Nanobody mutations against a bacterial helix-turn-helix regulator

A leucine on a strand, one of the few hydrophobic side chains in a largely polar patch, marks this site on a bacterial helix-turn-helix transcriptional regulator. The binder is a 112-residue nanobody. All structures and binding outcomes here are computational predictions, not measurements.

Target sequence: MNTKILRDLFIGFIRIHILFHANQESVFGSALMIELARHGYNVGPGTLYPILHGLEKDGLLLSKTRVVNGKRRRCYEITGYGKDLLDKARQQAKELIEEIDEENRNVNEKEY

Starting nanobody: EVQLVESGGGLVQAGGSLRLSCVASGIPVGLLYLAWYRQPPGNERDWVATINGDKLHYADSVKGRFTVSRDNAKNTLYLQMNSLEPEDTATYYCWDEMRKIWGQGTLVTVSS

Here is the predicted structure of the unmutated complex.
């Protein structure tokens, strides 16, 4: 069973994962699919490459062709704008988790 | 071989304005993916703004105060800085995102 809301949420997390890995080093599509699978995101080329293309079109990534293990690969790197967006995403995620944790603490403490 | 040379830095009082220039050589400025960064004293370089074709992006700390523009005839990128604050004090750098080339920097000091 696949819901549209869950899919939209996961695509958002996948974008953040891609920006994070591109910030660490130059990455290419097949390596990204393997890395995303390690984090529980099973995406194929039909989902991943449109996401990469969109991130590049929006100025968050740049791509160059490189030779990796004797094969020509389209490799992605994060931009300055991409790093700024990654930092904002990390702050928003932290604020969300902190809010959820505070709500749980308040419920437990206000037993009368 | 792209070279970037910044100029226009100086001392200005808070609330003042200053325009920085980045002269590009080797490739027309309209074909470059360029950014402004700044490095406050004793700190890391921070992304300020990006221009890529028609697309402009600004860091939140400078939105509404800083404007990026190009003059293709002079092969120059500009950063117009208005309503300057002491926190804007930094060495400002021009950066080529694709070629990973920095300019030499120009110092801006904003006094109280």
């Amino acid at each position: 069973m696949n819901t549209k809301i869950l899919r939209d949420l996961f695509i958002g997390f996948i974008r953040i994962h891609i920006l994070f890995h591109a910030n660490q080093e130059s990455v290419f599509g097949s390596a990204l699919m393997i890395e995303l699978a390690r984090h529980g995101y099973n995406v194929g080329p039909g989902t991943l490459y449109p996401i990469l293309h969109g991130l590049e079109k929006d100025g968050l990534l740049l791509s160059k062709t490189r030779v990796v293990n004797g094969k020509r690969r389209r490799c992605y790197e994060i931009t300055g704008y991409g790093k700024d967006l990654l930092d904002k995403a990390r702050q928003q995620a932290k604020e969300l988790i902190e809010e959820i944790d505070e709500e749980n603490r308040n419920v437990n403490e206000k037993e009368y | 071989e792209v070279q970037l040379v910044e100029s226009g830095g100086g001392l200005v009082q808070a609330g003042g304005s200053l325009r920085l220039s980045c002269v590009a050589s080797g490739i027309p400025v309209g074909l470059l993916y360029l950014a402004w960064y700044r490095q406050p004293p004793g700190n890391e370089r921070d992304w300020v703004a990006t221009i890529n074709g028609d697309k402009l992006h600004y860091a939140d700390s400078v939105k509404g105060r800083f404007t990026v523009s190009r003059d293709n005839a002079k092969n120059t990128l500009y950063l117009q800085m208005n309503s300057l604050e002491p926190e804007d004090t930094a060495t400002y750098y021009c950066w080529d995102e694709m070629r990973k080339i920095w300019g030499q920097g120009t110092l801006v000091t904003v006094s109280s």

Numbering runs sequentially along each chain, not by an antibody scheme. The target's leucine is Leu62, with Lys64 and Glu77 also on strands, Gly59 and Thr79 in loops, and Lys57, Gly80, Tyr81, Asp84 and Lys88 in helices. The nanobody meets this surface with all three CDR loops and part of its framework. Each step mutates the working design, the best so far, and is compared with it.

Step 1. Tyr33→Thr + Glu97→Gln. In CDR1, Tyr33 hydrogen-bonds to the backbone of target Gly59 and rests against target Leu62 and Thr79. In CDR3, Glu97 also touches Thr79 and hydrogen-bonds to the backbone of target Gly80. The variant scores about level with the working design and is not kept. Thr33 only grazes Leu62, while Gln97 lies against Leu62 and Thr79 and bonds to the backbone of target Ile78. Elsewhere, binder Met98 loses its backbone bond to target Lys64, and binder Asp60 comes near the similarly charged target Asp84. Glutamine keeps glutamate's length and polar tip, which may let it fill a similar role.

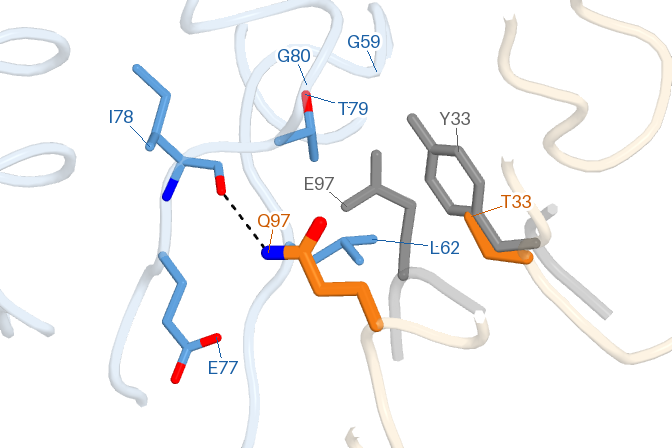
Tyr33→Thr + Glu97→Gln near target Gly59, Leu62, Ile78, Thr79 and Gly80, with old side chains gray, new ones orange and target residues blue. Here and below, any dashes link polar atoms that lie close in one sampled model; the text counts only contacts that most of the models share.

Step 2. Thr50→Ser + Glu97→Pro. Thr50, in CDR2, just brushes target Tyr81, and Glu97 holds its contacts with target Thr79 and Gly80. The modelled interaction gets much weaker, and the pair is dropped. The variant has no reliable placement on the target, so new contacts cannot be read. Proline lacks a polar tip and restricts the loop's backbone, a plausible cause, though the serine may contribute.

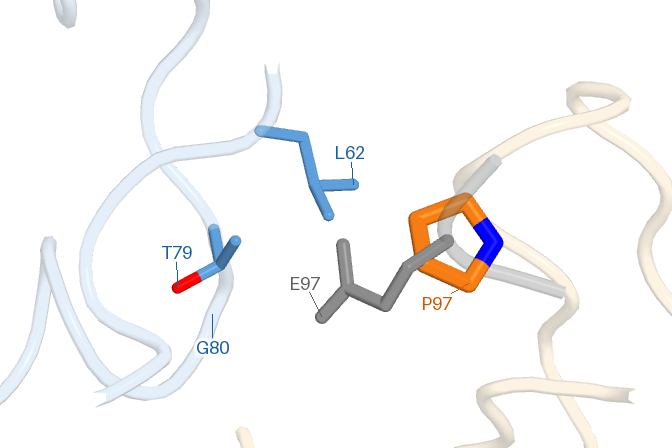
Glu97→Pro, overlaid on the earlier design's pose, with target Leu62, Thr79 and Gly80.

Step 3. Glu97→Gly. This removes the side chain that reaches target Thr79 and the Gly80 backbone. By the score the variant is far inferior, and Glu97 stays. No dependable binding arrangement emerges. With nothing else changed, the loss belongs to this position, probably through the missing contacts and perhaps through a looser CDR3.

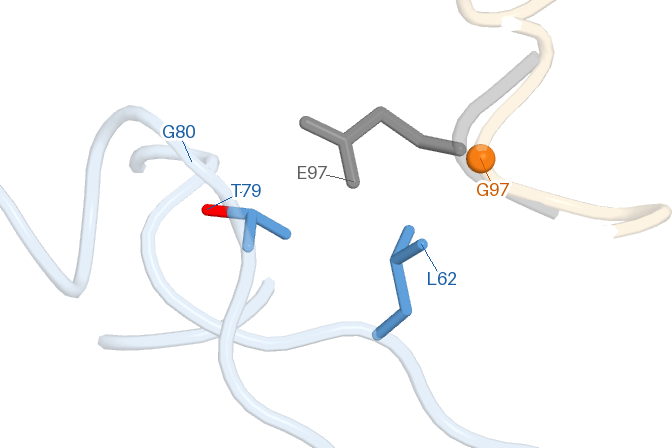
Glu97→Gly, overlaid on the earlier design's pose, with target Leu62, Thr79 and Gly80.

Step 4. Glu97→Ser. A short hydroxyl side chain replaces the glutamate bonded to target Gly80. The result scores far below the working design and is set aside. Its position on the target is uncertain. Serine can form hydrogen bonds, but it is likely too short to reach the target's backbone from here.

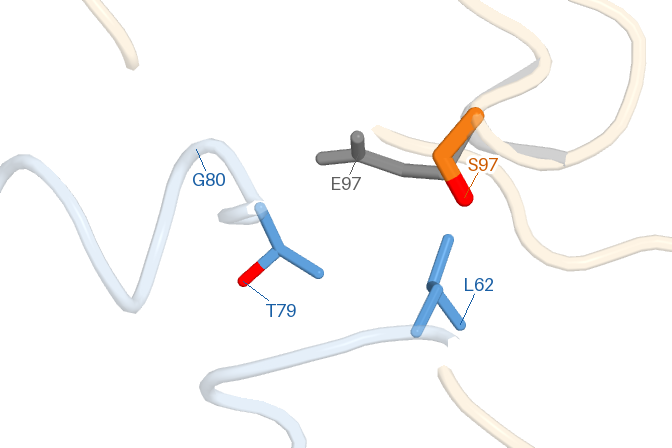
Glu97→Ser, overlaid on the earlier design's pose, with target Leu62, Thr79 and Gly80.

Step 5. Lys100→Ser. This CDR3 lysine forms a salt bridge with target Glu77. With serine, the modelled interaction becomes much weaker, so Lys100 remains. The complex can no longer be modelled with confidence. Serine has neither the charge nor the reach to pair with Glu77, which suggests that the salt bridge helps anchor the loop.

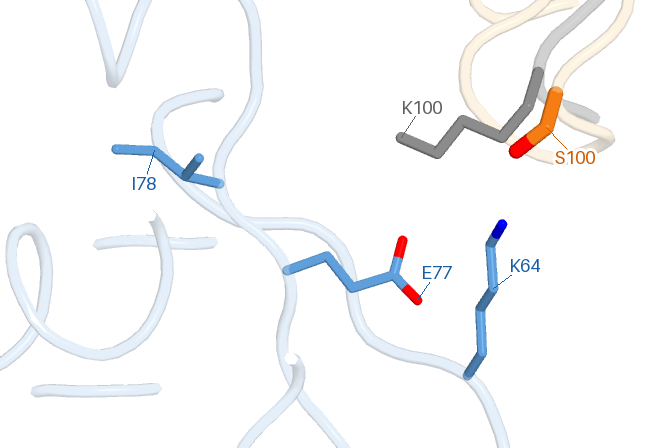
Lys100→Ser with target Lys64, Glu77 and Ile78.

Step 6. Glu97→Phe. An aromatic ring takes the place of the carboxylate beside target Thr79 and Gly80. This variant is far inferior by the score and is discarded. It settles into no trustworthy orientation. Although target Leu62 offers hydrophobic surface nearby, the ring cannot replace the backbone hydrogen bond and may be too bulky.

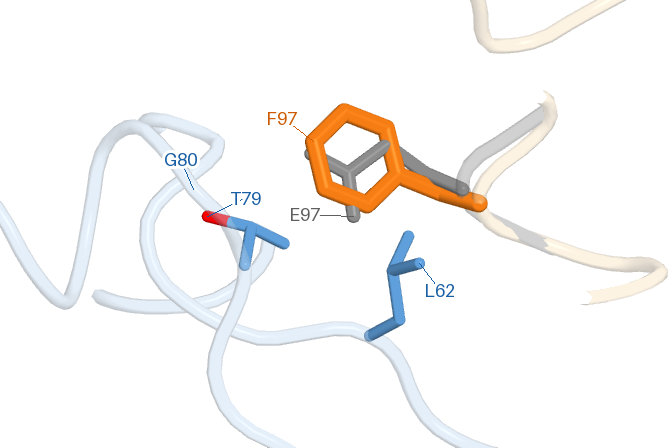
Glu97→Phe, overlaid on the earlier design's pose, with target Leu62, Thr79 and Gly80.

Step 7. Met98→Gly. Met98, in CDR3, lies against target Leu62 and Lys64, and its backbone hydrogen-bonds to Lys64. The modelled interaction is essentially unchanged, and the working design keeps methionine. Gly98 gives up the side-chain packing but retains the backbone bond. The methionine side chain therefore seems to add little, in contrast to its neighbour Glu97.

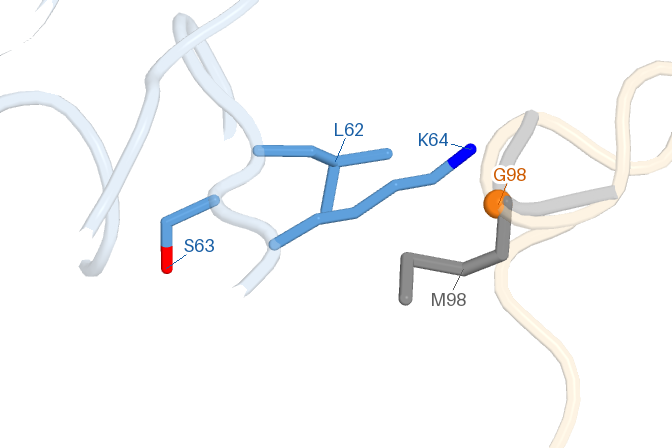
Met98→Gly with target Leu62, Ser63 and Lys64.

Step 8. Lys55→Ser + Glu97→Met. Lys55, in CDR2, hydrogen-bonds to the backbone of target Lys57, as Glu97 does to that of target Gly80. Together the mutations score far below the working design, and neither is kept. The predicted placement is too unsure to show contacts. Methionine has roughly glutamate's length without its polar end, so the result fits a need for hydrogen bonding at 97, but the effect of Ser55 cannot be separated.

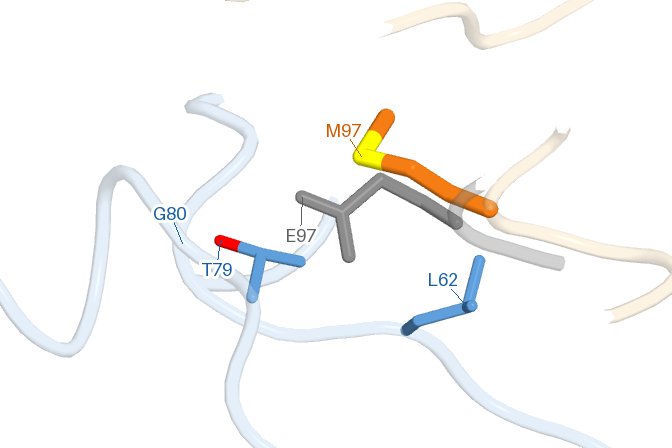
Glu97→Met with target Leu62, Thr79 and Gly80.

Step 9. Tyr33→Asp + Glu97→Val. Both original residues touch target Thr79, and Tyr33 also contacts target Gly59 and Leu62. The modelled interaction weakens sharply, and the pair is rejected. No credible docked arrangement remains. Aspartate would put a charge beside the hydrophobic Leu62, and valine is short and nonpolar; either could be responsible.

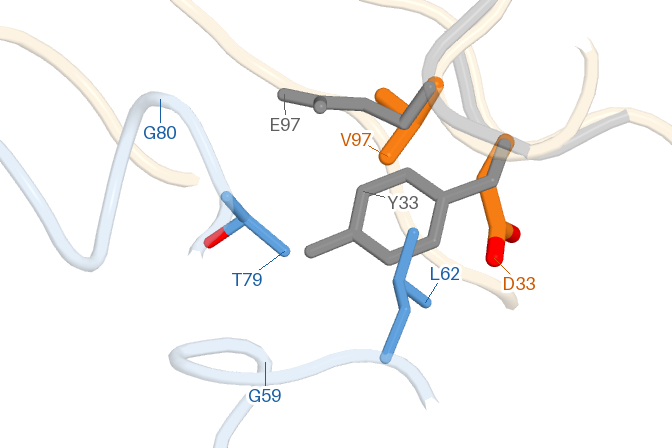
Tyr33→Asp + Glu97→Val, overlaid on the earlier design's pose, with target Gly59, Leu62, Thr79 and Gly80.

Step 10. Glu97→Leu + Met98→Leu. These CDR3 neighbours contact target Thr79 and Gly80, and target Leu62 and Lys64, respectively. The double leucine is far inferior by the score and goes no further. Its binding mode is unresolved. Since position 98 tolerates glycine, losing the polar group at 97 is the likelier cause, although Leu98 is not tested alone.

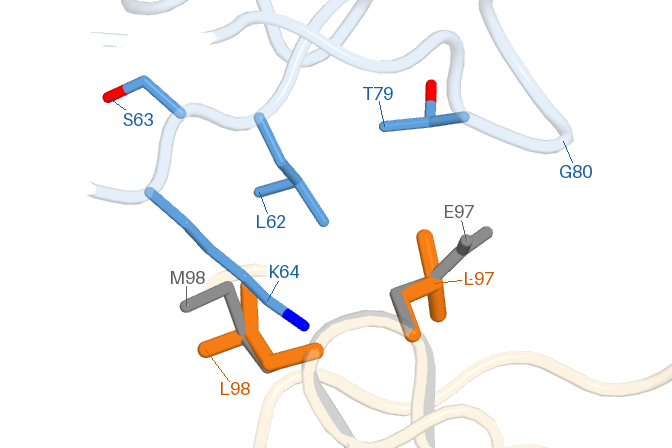
Glu97→Leu + Met98→Leu, overlaid on the earlier design's pose, with target Leu62, Ser63, Lys64, Thr79 and Gly80.

Step 11. Glu97→Val + Met98→Tyr. The glutamate bonded to target Gly80 becomes a small branched residue, and the methionine against target Leu62 and Lys64 becomes aromatic. The variant scores far below the working design, which is still the starting sequence. Again the nanobody cannot be placed reliably. Valine cannot supply a side-chain hydrogen bond, and its likely cost leaves the tyrosine's own effect unknown.

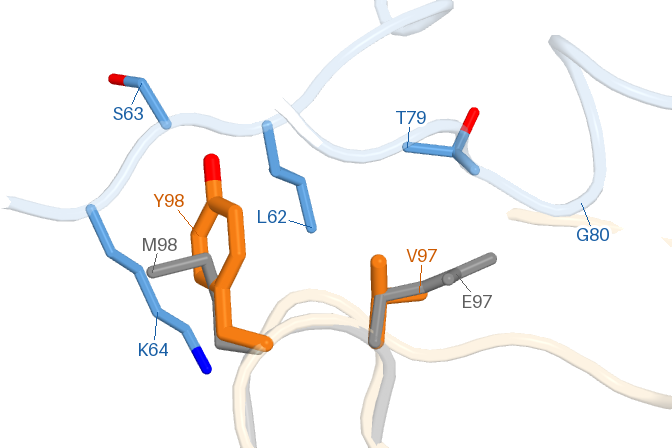
Glu97→Val + Met98→Tyr, overlaid on the earlier design's pose, with target Leu62, Ser63, Lys64, Thr79 and Gly80.

Step 12. Tyr33→Phe. The ring against target Leu62 and Thr79 stays, while the hydroxyl bonded to the backbone of target Gly59 goes. The modelled interaction gets stronger, and this becomes the working design. Phe33 nestles against Gly59, Leu62 and Thr79. In CDR2, Lys55 now also leans on target Lys57, and binder His57 gains a hydrogen bond to the backbone of target Asp58. Removing the hydroxyl may let the ring and the nearby loop seat more comfortably.

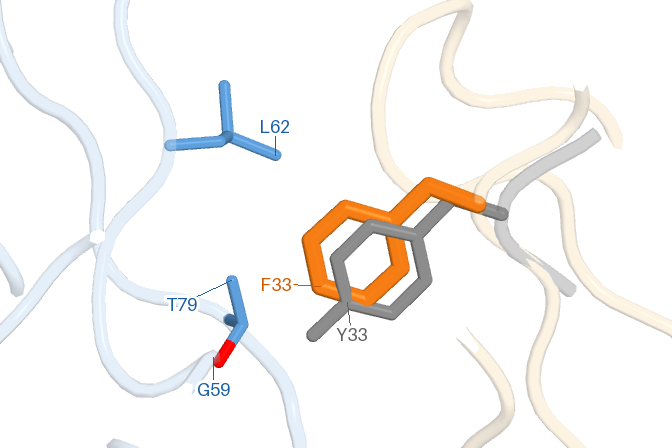
Tyr33→Phe with target Gly59, Leu62 and Thr79.

Step 13. Phe33→His. A smaller, more polar ring replaces the one touching target Gly59, Leu62 and Thr79. The score is about the same, and Phe33 is retained. His33 makes no consistent contact with the target, and binder Lys55 no longer leans on target Lys57. The contacts do not explain the tie, which cautions against crediting the gain in step 12 to ring packing alone.

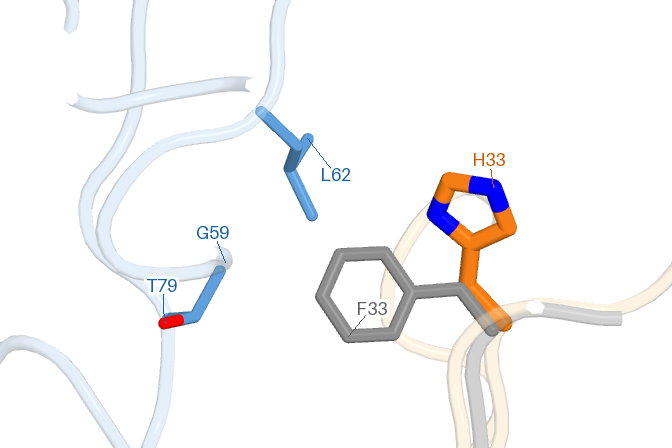
Phe33→His with target Gly59, Leu62 and Thr79.

Step 14. Lys55→Leu + Met98→Tyr. Lys55 touches target Lys57 and bonds to its backbone, while Met98 covers target Leu62 and Lys64. The pair is superior by the score, and both mutations enter the working design. Leu55 sits against target Asp58. Tyr98 keeps the backbone bond to Lys64 and lies along that residue. The ring may suit the lysine's hydrocarbon stem, and leucine removes a positive charge near target Lys57, but neither mutation is isolated. Tyr98 is evidently acceptable here, which points further toward Val97 as the problem in step 11.

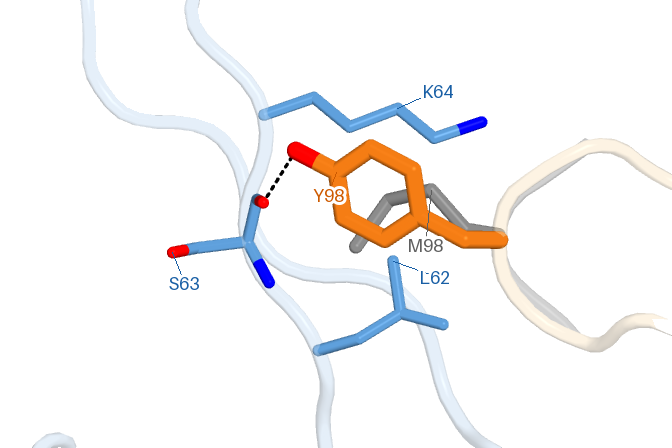
Met98→Tyr with target Leu62, Ser63 and Lys64.

Step 15. Asn52→Lys. This CDR2 asparagine has no lasting contact with the target. The lysine variant scores above the working design and replaces it. Lys52 hydrogen-bonds to the backbone of target Glu56. Its longer side chain probably spans a gap that asparagine cannot. The acidic Glu56 and Asp58 of the target may also favor a positive charge, although no salt bridge appears.

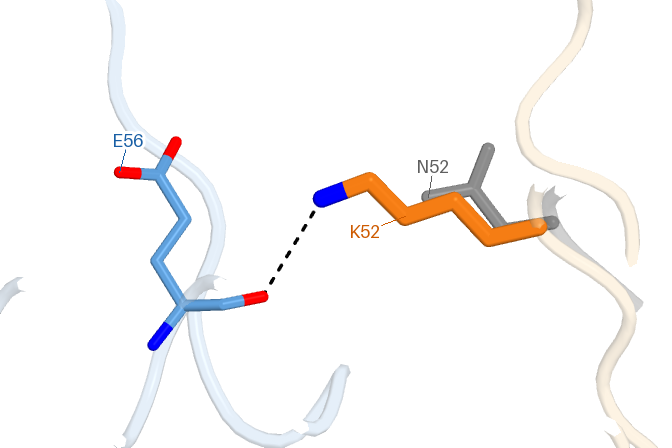
Asn52→Lys with target Glu56.

Step 16. Thr50→Asn + Lys100→Asn. Thr50 makes only glancing contact with target Tyr81, and Lys100 pairs with target Glu77. The modelled interaction is much weaker, so the working design stands. The variant has no well-supported position on the target. As in step 5, losing the salt bridge is a likely cause, though Asn50 may share the blame.

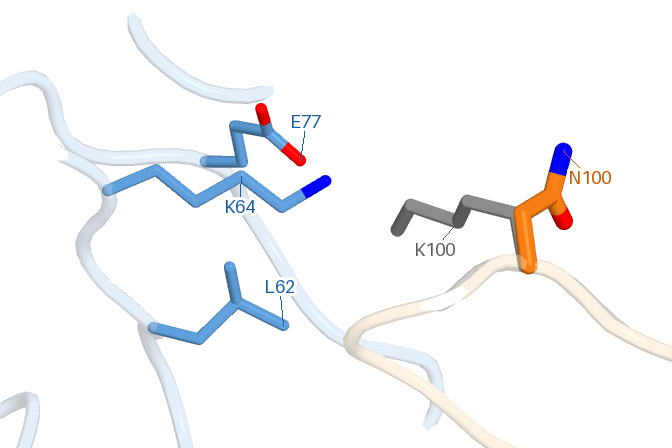
Lys100→Asn, overlaid on the earlier design's pose, with target Leu62, Lys64 and Glu77.

The best design overall comes from step 15 and carries Tyr33→Phe + Asn52→Lys + Lys55→Leu + Met98→Tyr. It scores far above the start, and its predicted interface is moderately confident.

Final nanobody: EVQLVESGGGLVQAGGSLRLSCVASGIPVGLLFLAWYRQPPGNERDWVATIKGDLLHYADSVKGRFTVSRDNAKNTLYLQMNSLEPEDTATYYCWDEYRKIWGQGTLVTVSS

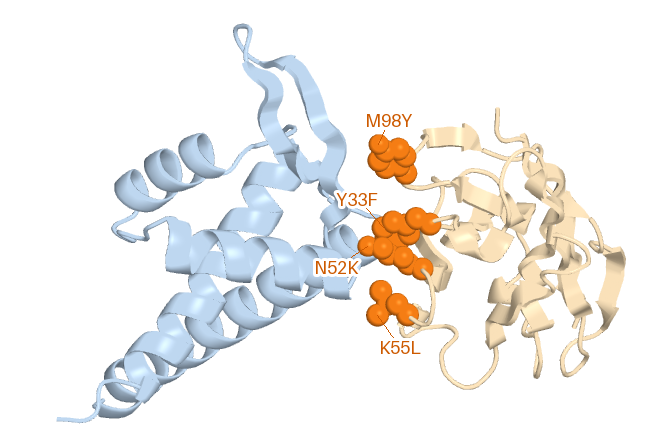
The whole final complex, with the target pale blue, the binder pale orange and side chains that differ from the start as orange spheres.

For this target, the predictions favor two polar anchors in CDR3. Position 97 needs a long side chain able to hydrogen-bond to the target's backbone around Thr79: glutamate serves, and glutamine holds level in the one pairing tried. Position 100 favors lysine opposite target Glu77.

Around these anchors, the predictions favor phenylalanine at 33 over target Leu62, with histidine about equal, and lysine at 52 reaching the backbone of target Glu56. Leu55 and Tyr98 help as a pair, though position 98 also tolerates glycine. Binder Trp47 lies against target Gly80, Tyr81 and Asp84, binder His57 touches and hydrogen-bonds to Tyr81, and binder Asp60 forms a salt bridge with target Lys88, a charge that binder Lys63 sits near and may repel. These positions are never mutated, so their importance is untested. The changes to avoid are short or nonpolar side chains at 97 and loss of the positive charge at 100, since every variant carrying one has a far weaker modelled interaction.